Interviewer: The target is a bacterial phosphotransferase system HPr-related protein: MNAEERSAGESTSKPSLVVSEVLVQNKLGIHARPAAMFVKIANRYESDIRVEKDGEEVNGKSIMGVMLLAASKGSKLKITAVGRDAKEAVEALVKLVNTKFGEDS

The starting nanobody, numbered sequentially, is: QVQLQESGGGLVQAGGSLRLSCAASGSIFNILIVGWYRQAPGKEREFVAAINSDGSTKYRDSVKGRFTISRDNAKNTVYLQMNSLKPEDTAVYYCAALQLVRGIFVEYWGQGTQVTVSS

Folding the sequences together gives this model.
Amino acid sequence: MNAEERSAGESTSKPSLVVSEVLVQNKLGIHARPAAMFVKIANRYESDIRVEKDGEEVNGKSIMGVMLLAASKGSKLKITAVGRDAKEAVEALVKLVNTKFGEDS
Amino acid sequence: QVQLQESGGGLVQAGGSLRLSCAASGSIFNILIVGWYRQAPGKEREFVAAINSDGSTKYRDSVKGRFTISRDNAKNTVYLQMNSLKPEDTAVYYCAALQLVRGIFVEYWGQGTQVTVSS
């Protein structure tokens, strides 16, 4: 990890801000099981994690929050992580979404 | 295995009310979330409301203030009270339950119950 990067809108004590966009590809989109799997992975990381769809942002470590996005197949999600492990967190979460939450279409 | 049975659907005039029930049976341990979803013809299934095991609730914005989700643990049943119904609420309503079994999330779906709101 290189020298600390200041995160937008956070104190200078936060080292990294990572943002990635990903498309929801599973047939039923985000319902309780995909949301729970997302949160299970997100909780492995110290970073603060946010998920946004169409300007609505939710806590990426809240199953009910992620469900509220109601993201259908084809929805574009913006995943934002802030913290020391933000890169690893976003990579893991993007992989989960790209593999359809382990669901067959 | 968990079986979910919805009931309470039907035909109602706009402005009316219905109460949907989702009765759970079978191996109903560690149910974390029970939710209601709906699907109108030609549209994607959409989230309506959910209740967490801790009692907290969430609603899609278009139903807030009109719909109330609740739970009767003694009967293993979750209810959706739907008031001030509108024609756009017409859909098949499905309940779904999220179970945690030895670290694995399993989700069960009911067969659905039709709600039709006439003008």
């Amino acid at each position: 990890m290189n020298a600390e990067e200041r995160s937008a809108g956070e104190s200078t004590s936060k080292p990294s801000l990572v943002v990635s966009e990903v498309l929801v590809q599973n047939k039923l989109g985000i319902h309780a099981r995909p949301a729970a799997m997302f949160v299970k992975i997100a909780n492995r990381y110290e970073s603060d994690i946010r998920v946004e769809k169409d300007g609505e942002e939710v806590n990426g470590k809240s199953i009910m929050g992620v469900m509220l996005l109601a993201a259908s197949k084809g929805s574009k999600l913006k995943i934002t992580a802030v913290g020391r492990d933000a890169k690893e967190a976003v990579e893991a979460l993007v992989k989960l979404v790209n593999t359809k939450f382990g669901e067959d279409s | 295995q968990v079986q979910l049975q919805e009931s309470g659907g039907g035909l109602v005039q706009a402005g009316g009310s219905l109460r949907l029930s989702c009765a759970a049976s079978g191996s109903i341990f560690n149910i974390l979330i029970v939710g209601w979803y709906r699907q109108a013809p030609g549209k994607e299934r959409e989230f309506v409301a959910a209740i967490n095991s801790d009692g907290s609730t969430k609603y899609r914005d278009s139903v807030k203030g009109r719909f109330t989700i609740s739970r009767d643990n003694a009967k293993n049943t979750v209810y959706l009270q739907m008031n001030s119904l509108k024609p756009e609420d017409t859909a098949v309503y499905y309940c779904a339950a999220l179970q945690l079994v030895r670290g694995i999330f399993v989700e069960y779906w009911g067969q659905g119950t039709q709600v039709t709101v006439s003008s």

Designer: All structures and binding effects here are computed rather than measured.

Interviewer: True or false: Y59L makes the nanobody a weaker predicted binder.

Designer: False, predicted binding strengthens, and this mutant becomes the running best. Tyrosine and leucine at this CDR2 position both only graze the target's L68, so the contacts don't explain the gain.

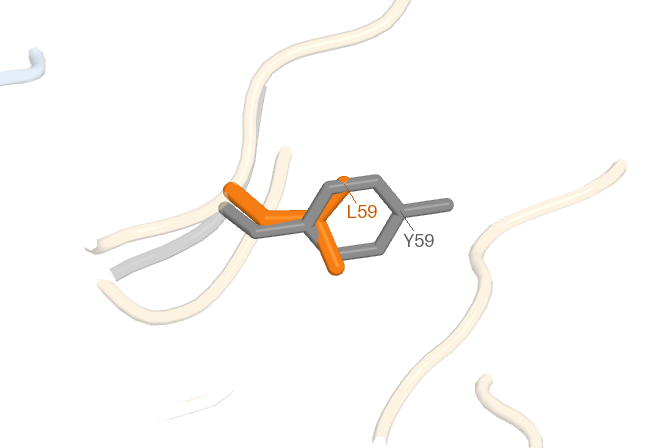
Y59L, with the old side chain gray and the new orange; target residues, blue in close-ups, are too distant to appear. Here and below, any dashes link polar atoms that lie close in one sampled model; the discussion ignores those that don't recur across predictions.

Interviewer: Does E107D weaken or strengthen the modelled association?

Designer: It weakens it. The CDR3 glutamate hydrogen-bonds to the target's H31 and the backbone of A32 and R33. Aspartate keeps the H31 bond but loses the backbone bonds, probably through shorter reach, and sits near the target's similarly charged E103.

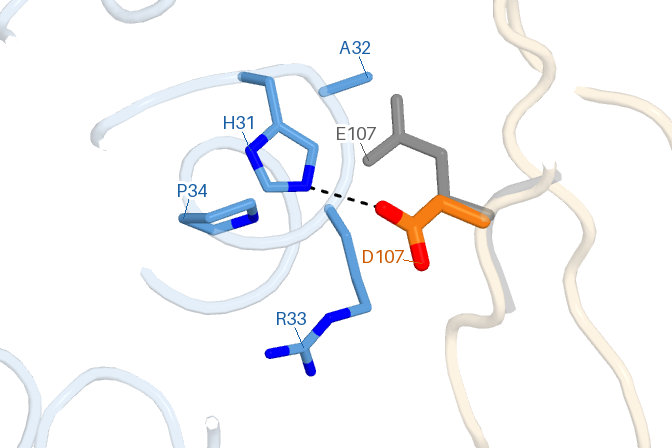
E107D beside target residues H31, A32, R33 and P34.

Interviewer: Does N52F/T57I retain, exceed or fall short of the running best's predicted binding?

Designer: It falls far short, with no reliable pose. Both original CDR2 residues only brush the target's M64. Larger, greasier side chains may fit this edge poorly, though neither can be blamed individually.

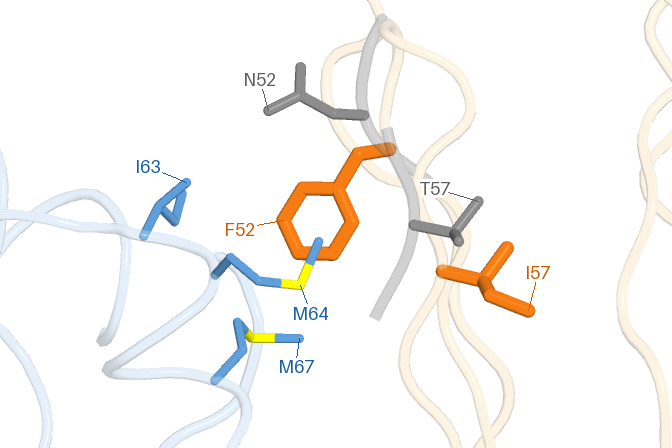
N52F/T57I beside target residues I63, M64 and M67.

Interviewer: True or false: I33Y/E107L weakens predicted binding.

Designer: True, greatly, and the placement becomes uncertain. I33 in CDR1 rests against the target's hydrophobic I63, M64 and M67, where tyrosine may be too bulky. Leucine at binder position 107 also cannot make glutamate's side-chain hydrogen bonds.

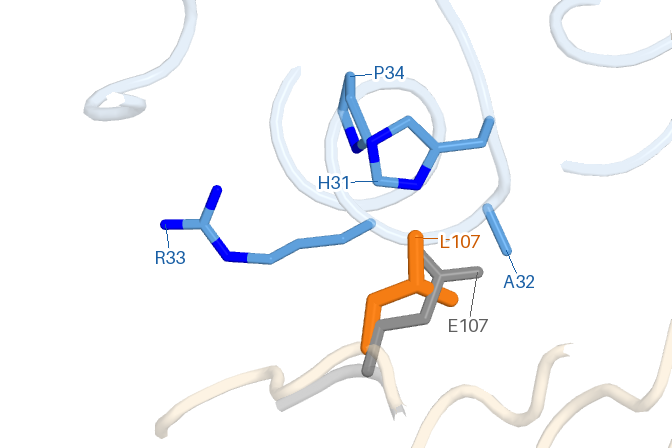
E107L overlaid on the earlier pose, with target residues H31 to P34.

Interviewer: Does F105Y/E107Y loosen or tighten the predicted association?

Designer: It loosens it sharply, leaving no dependable pose. F105 in CDR3 lies against the target's A36, M37 and K40. An added hydroxyl may suit that largely nonpolar surface badly, while a ring replacing the binder's E107 may disrupt its hydrogen bonds.

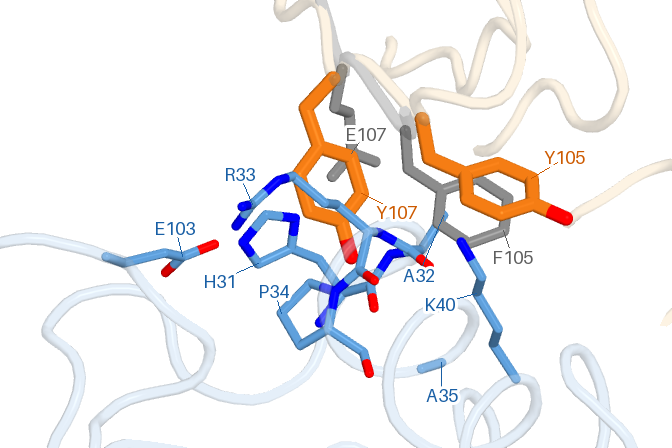
F105Y/E107Y overlaid on the earlier pose, with target residues including H31, R33 and K40.

Interviewer: Does L98Y match, beat or trail the running best?

Designer: It trails far behind in predicted binding. This CDR3 leucine nestles against the target's A32 and R33. The mutant has no trustworthy pose, so crowding by the larger ring is only an inference.

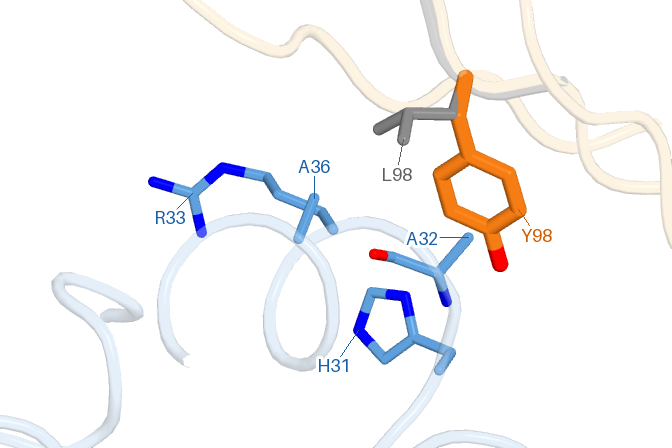
L98Y overlaid on the earlier pose, with target residues H31, A32, R33 and A36.

Interviewer: True or false: D54Y/S56I lowers the expected affinity.

Designer: True, by a lot, and no clear binding arrangement emerges. In CDR2, D54 has no stable target contact and S56 only skims the target's M64. Contacts don't explain this, though the loop may need small polar residues here.

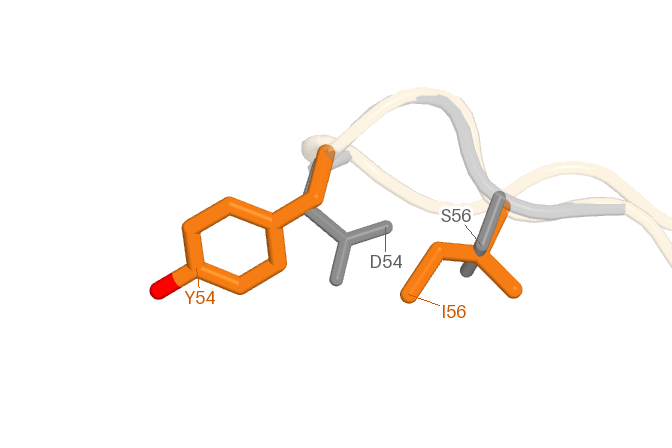
D54Y/S56I overlaid on the earlier pose, with no target residue near enough to draw.

Interviewer: Does N52W/F105R weaken or strengthen computed binding?

Designer: It weakens it severely, leaving the pose unresolved. Arginine puts a charge where the binder's phenylalanine meets the target's A36, M37 and K40, and might repel that lysine. Tryptophan adds bulk near the target's M64, so either could contribute.

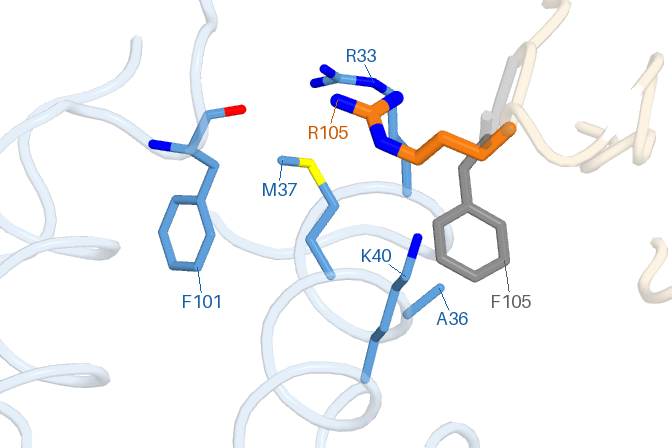
F105R overlaid on the earlier pose, with target residues including R33, M37 and K40.

Interviewer: Does N52D/K58G retain, exceed or fall short of the running best's modelled binding?

Designer: It exceeds it, and both mutations join Y59L. Position 52 still just brushes the target's M64, while glycine gives up the CDR2 lysine's packing against M64 and L68. Less crowding or altered charge might help, but no new contact explains the gain.

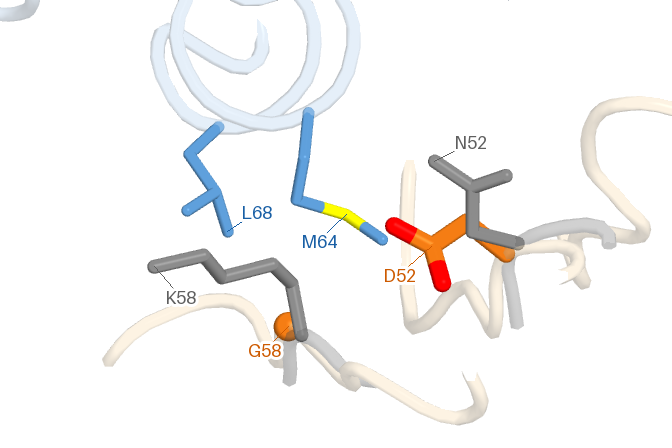
N52D/K58G beside target residues M64 and L68.

Interviewer: True or false: G58V/F105W makes a weaker predicted binder.

Designer: True, far weaker, without a credible pose. Valine may constrain CDR2 beside the target's M64 and L68, and tryptophan may overfill phenylalanine's site on the target's A36, M37 and K40.

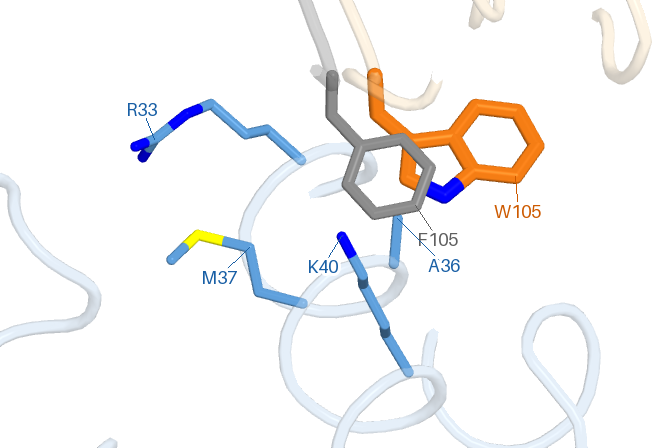
F105W beside target residues R33, A36, M37 and K40.

Interviewer: Does I51V/F105M weaken or strengthen the predicted association?

Designer: It weakens it greatly. CDR2 position 51 grazes the target's M64 either way. Methionine keeps contact with the target's A36 but loses M37 and K40, and the backbone bond from binder G103 to K40 disappears. That suggests the flat ring matters, although its effect isn't isolated.

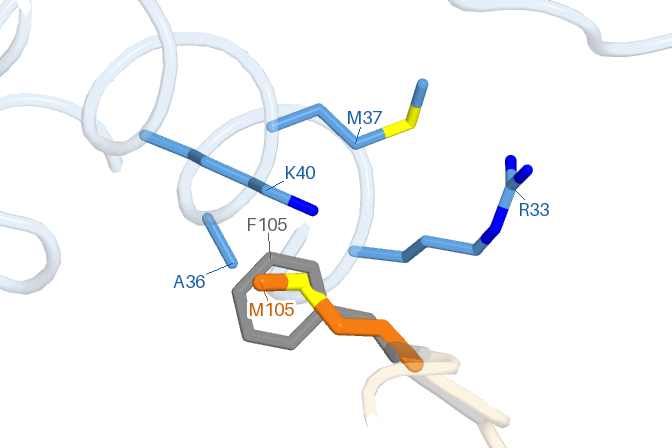
F105M beside target residues R33, A36, M37 and K40.

Interviewer: Does G58E equal, surpass or fall below the running best?

Designer: Its computed binding falls far below. Glutamate lies more closely against the target's M64 and L68 than glycine does, but framework F47 loses contact with the target's A70. A charge against those hydrophobic residues is probably costly.

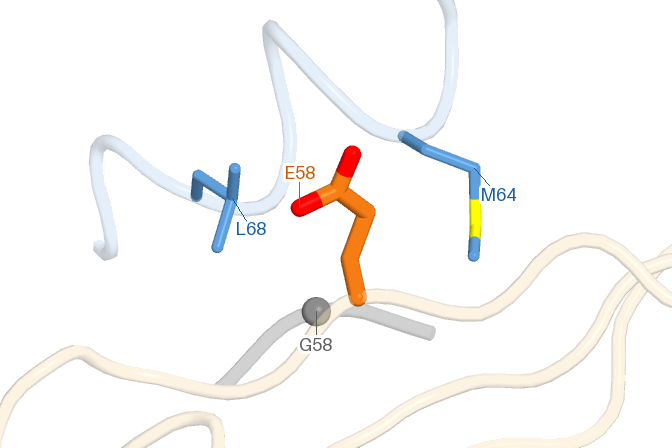
G58E beside target residues M64 and L68.

Interviewer: True or false: E107R weakens modelled binding.

Designer: True, drastically, and the binder cannot be placed reliably. Glutamate accepts hydrogen bonds from the target's backbone at A32 and R33. Arginine's side chain cannot, and its positive charge may also repel R33.

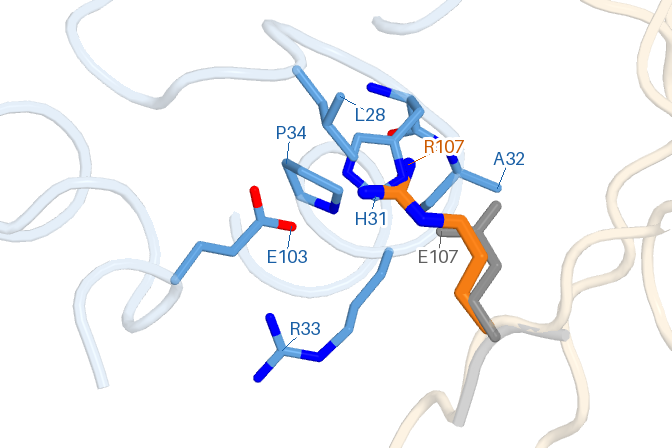
E107R overlaid on the earlier pose, with target residues including H31, A32, R33 and E103.

Interviewer: Does T57P/E107D weaken or strengthen the computed association?

Designer: It strengthens it, giving a new running best. Proline, like threonine, only grazes the target's M64. Aspartate loses glutamate's hydrogen bonds and rests against the target's R33, near E103. Elsewhere, binder I33 gains contact with target A32, framework E44 meets target K73, and framework R45 makes a backbone hydrogen bond to target S72. Since E107D alone hurts in an earlier background, its effect seems to depend on context, perhaps through a small shift in seating.

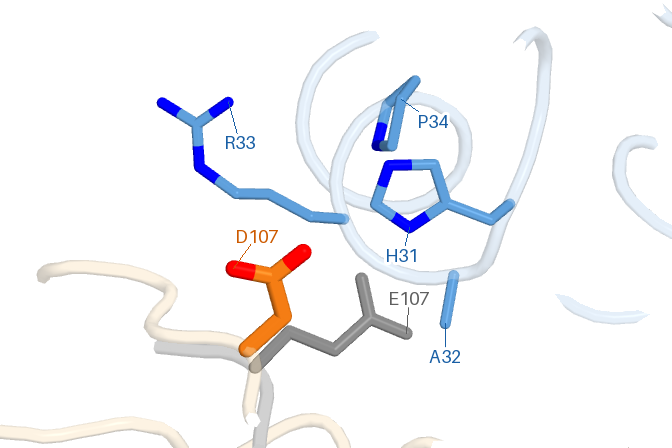
E107D beside target residues H31, A32, R33 and P34.

Interviewer: Does G58E/D107K retain, exceed or fall short of that predicted binding?

Designer: It falls far short, and the binder docks differently. Glutamate hydrogen-bonds to the target's S62. Lysine leaves the target's R33 for L68 and a salt bridge with E56, near the target's positive K53. These new bonds apparently don't compensate for abandoning the earlier arrangement.

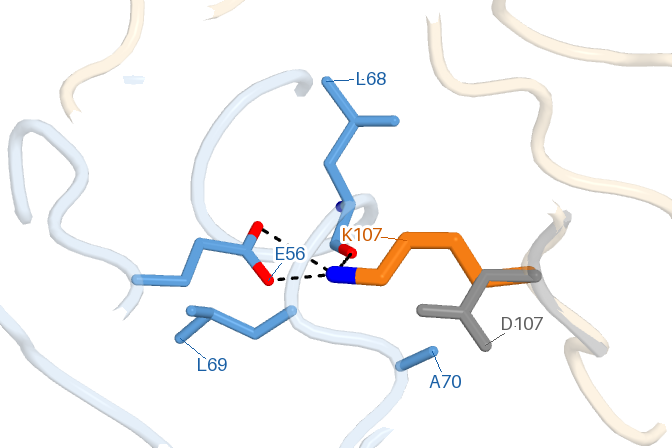
D107K with the old binder overlaid on the new pose, beside target residues E56, L68, L69 and A70.

Interviewer: True or false: D107I reduces predicted affinity.

Designer: True, steeply. Isoleucine removes the like charge near the target's E103 and leans on H31 instead of R33. However, binder I33, E44 and R45 lose their packing with target A32, K73 and L28, respectively, suggesting that this position influences the wider fit.

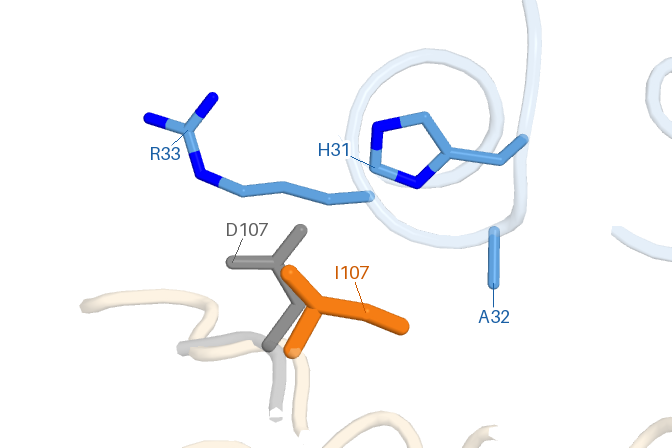
D107I beside target residues H31, A32 and R33.

Interviewer: Does D52Q weaken or strengthen modelled binding?

Designer: Neither appreciably, so the running best keeps aspartate. The longer glutamine settles against the target's M64, which aspartate hardly reaches, but that extra contact brings no evident benefit.

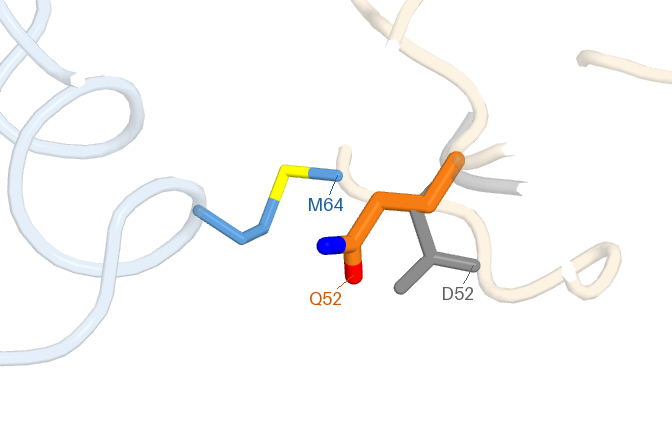
D52Q beside target residue M64.

Interviewer: Does D52F/F105W match, beat or trail the running best's expected binding?

Designer: It trails badly, with no convincing pose. Both side chains grow, one near the target's M64 and the other at A36, M37 and K40. Crowding is plausible, but either could be responsible.

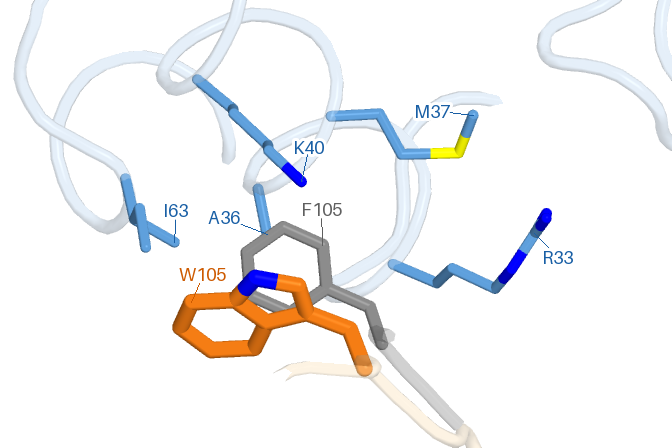
F105W overlaid on the earlier pose, with target residues including A36, M37 and K40.

Interviewer: True or false: I33E/F105Y weakens predicted binding.

Designer: True. Glutamate only skims the target's A32, I63 and M67, where isoleucine sits snugly. Tyrosine keeps the target's A36 but loses M37, K40 and the backbone bond to R33. Binder D107 gains a hydrogen bond to target H31, apparently too little to offset the lost packing.

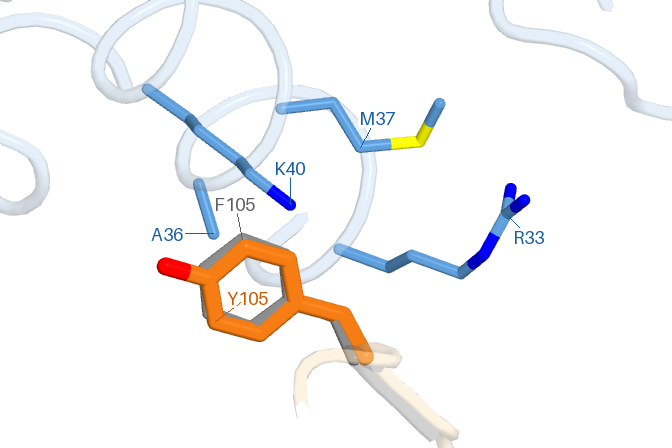
F105Y beside target residues R33, A36, M37 and K40.

Interviewer: Which design is best overall?

Designer: The one carrying N52D/T57P/K58G/Y59L/E107D, with a confidently modelled interface and far better predicted binding than the start: QVQLQESGGGLVQAGGSLRLSCAASGSIFNILIVGWYRQAPGKEREFVAAIDSDGSPGLRDSVKGRFTISRDNAKNTVYLQMNSLKPEDTAVYYCAALQLVRGIFVDYWGQGTQVTVSS

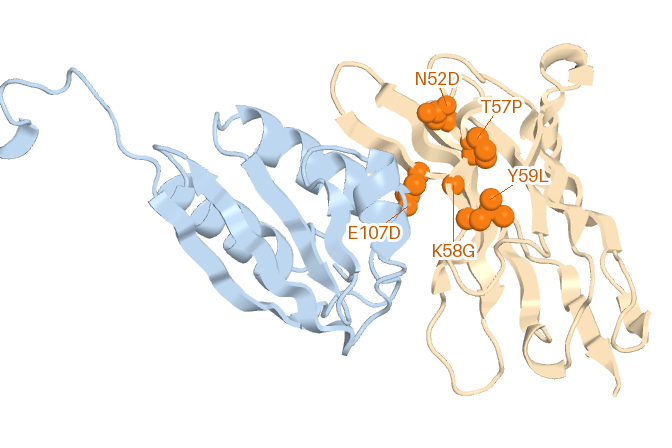
The final complex, with the target pale blue, the binder pale orange and side chains differing from the start as orange spheres.

Interviewer: What does this target want from a binder?

Designer: The predictions favor hydrophobic cover for its helices: binder I33, F47 and A50 over target I63, M64, M67 and L68, binder L98 against target A32 and R33, and phenylalanine at 105 across target A36, M37 and K40. Framework Y37 and W109 meet the target's H31, while binder R45, G103 and F105 add backbone hydrogen bonds.

At binder position 107 they favor an acid, with the better length depending on context. In CDR2 they favor leucine at 59 and, as parts of pairs, proline at 57, glycine at 58 and a polar residue at 52. They argue against tyrosine at 98, glutamate at 58, and basic or hydrophobic residues at 107. Replacing I33 or F105, or putting an aromatic at 52, also looks unfavorable, though that evidence comes only from double mutants.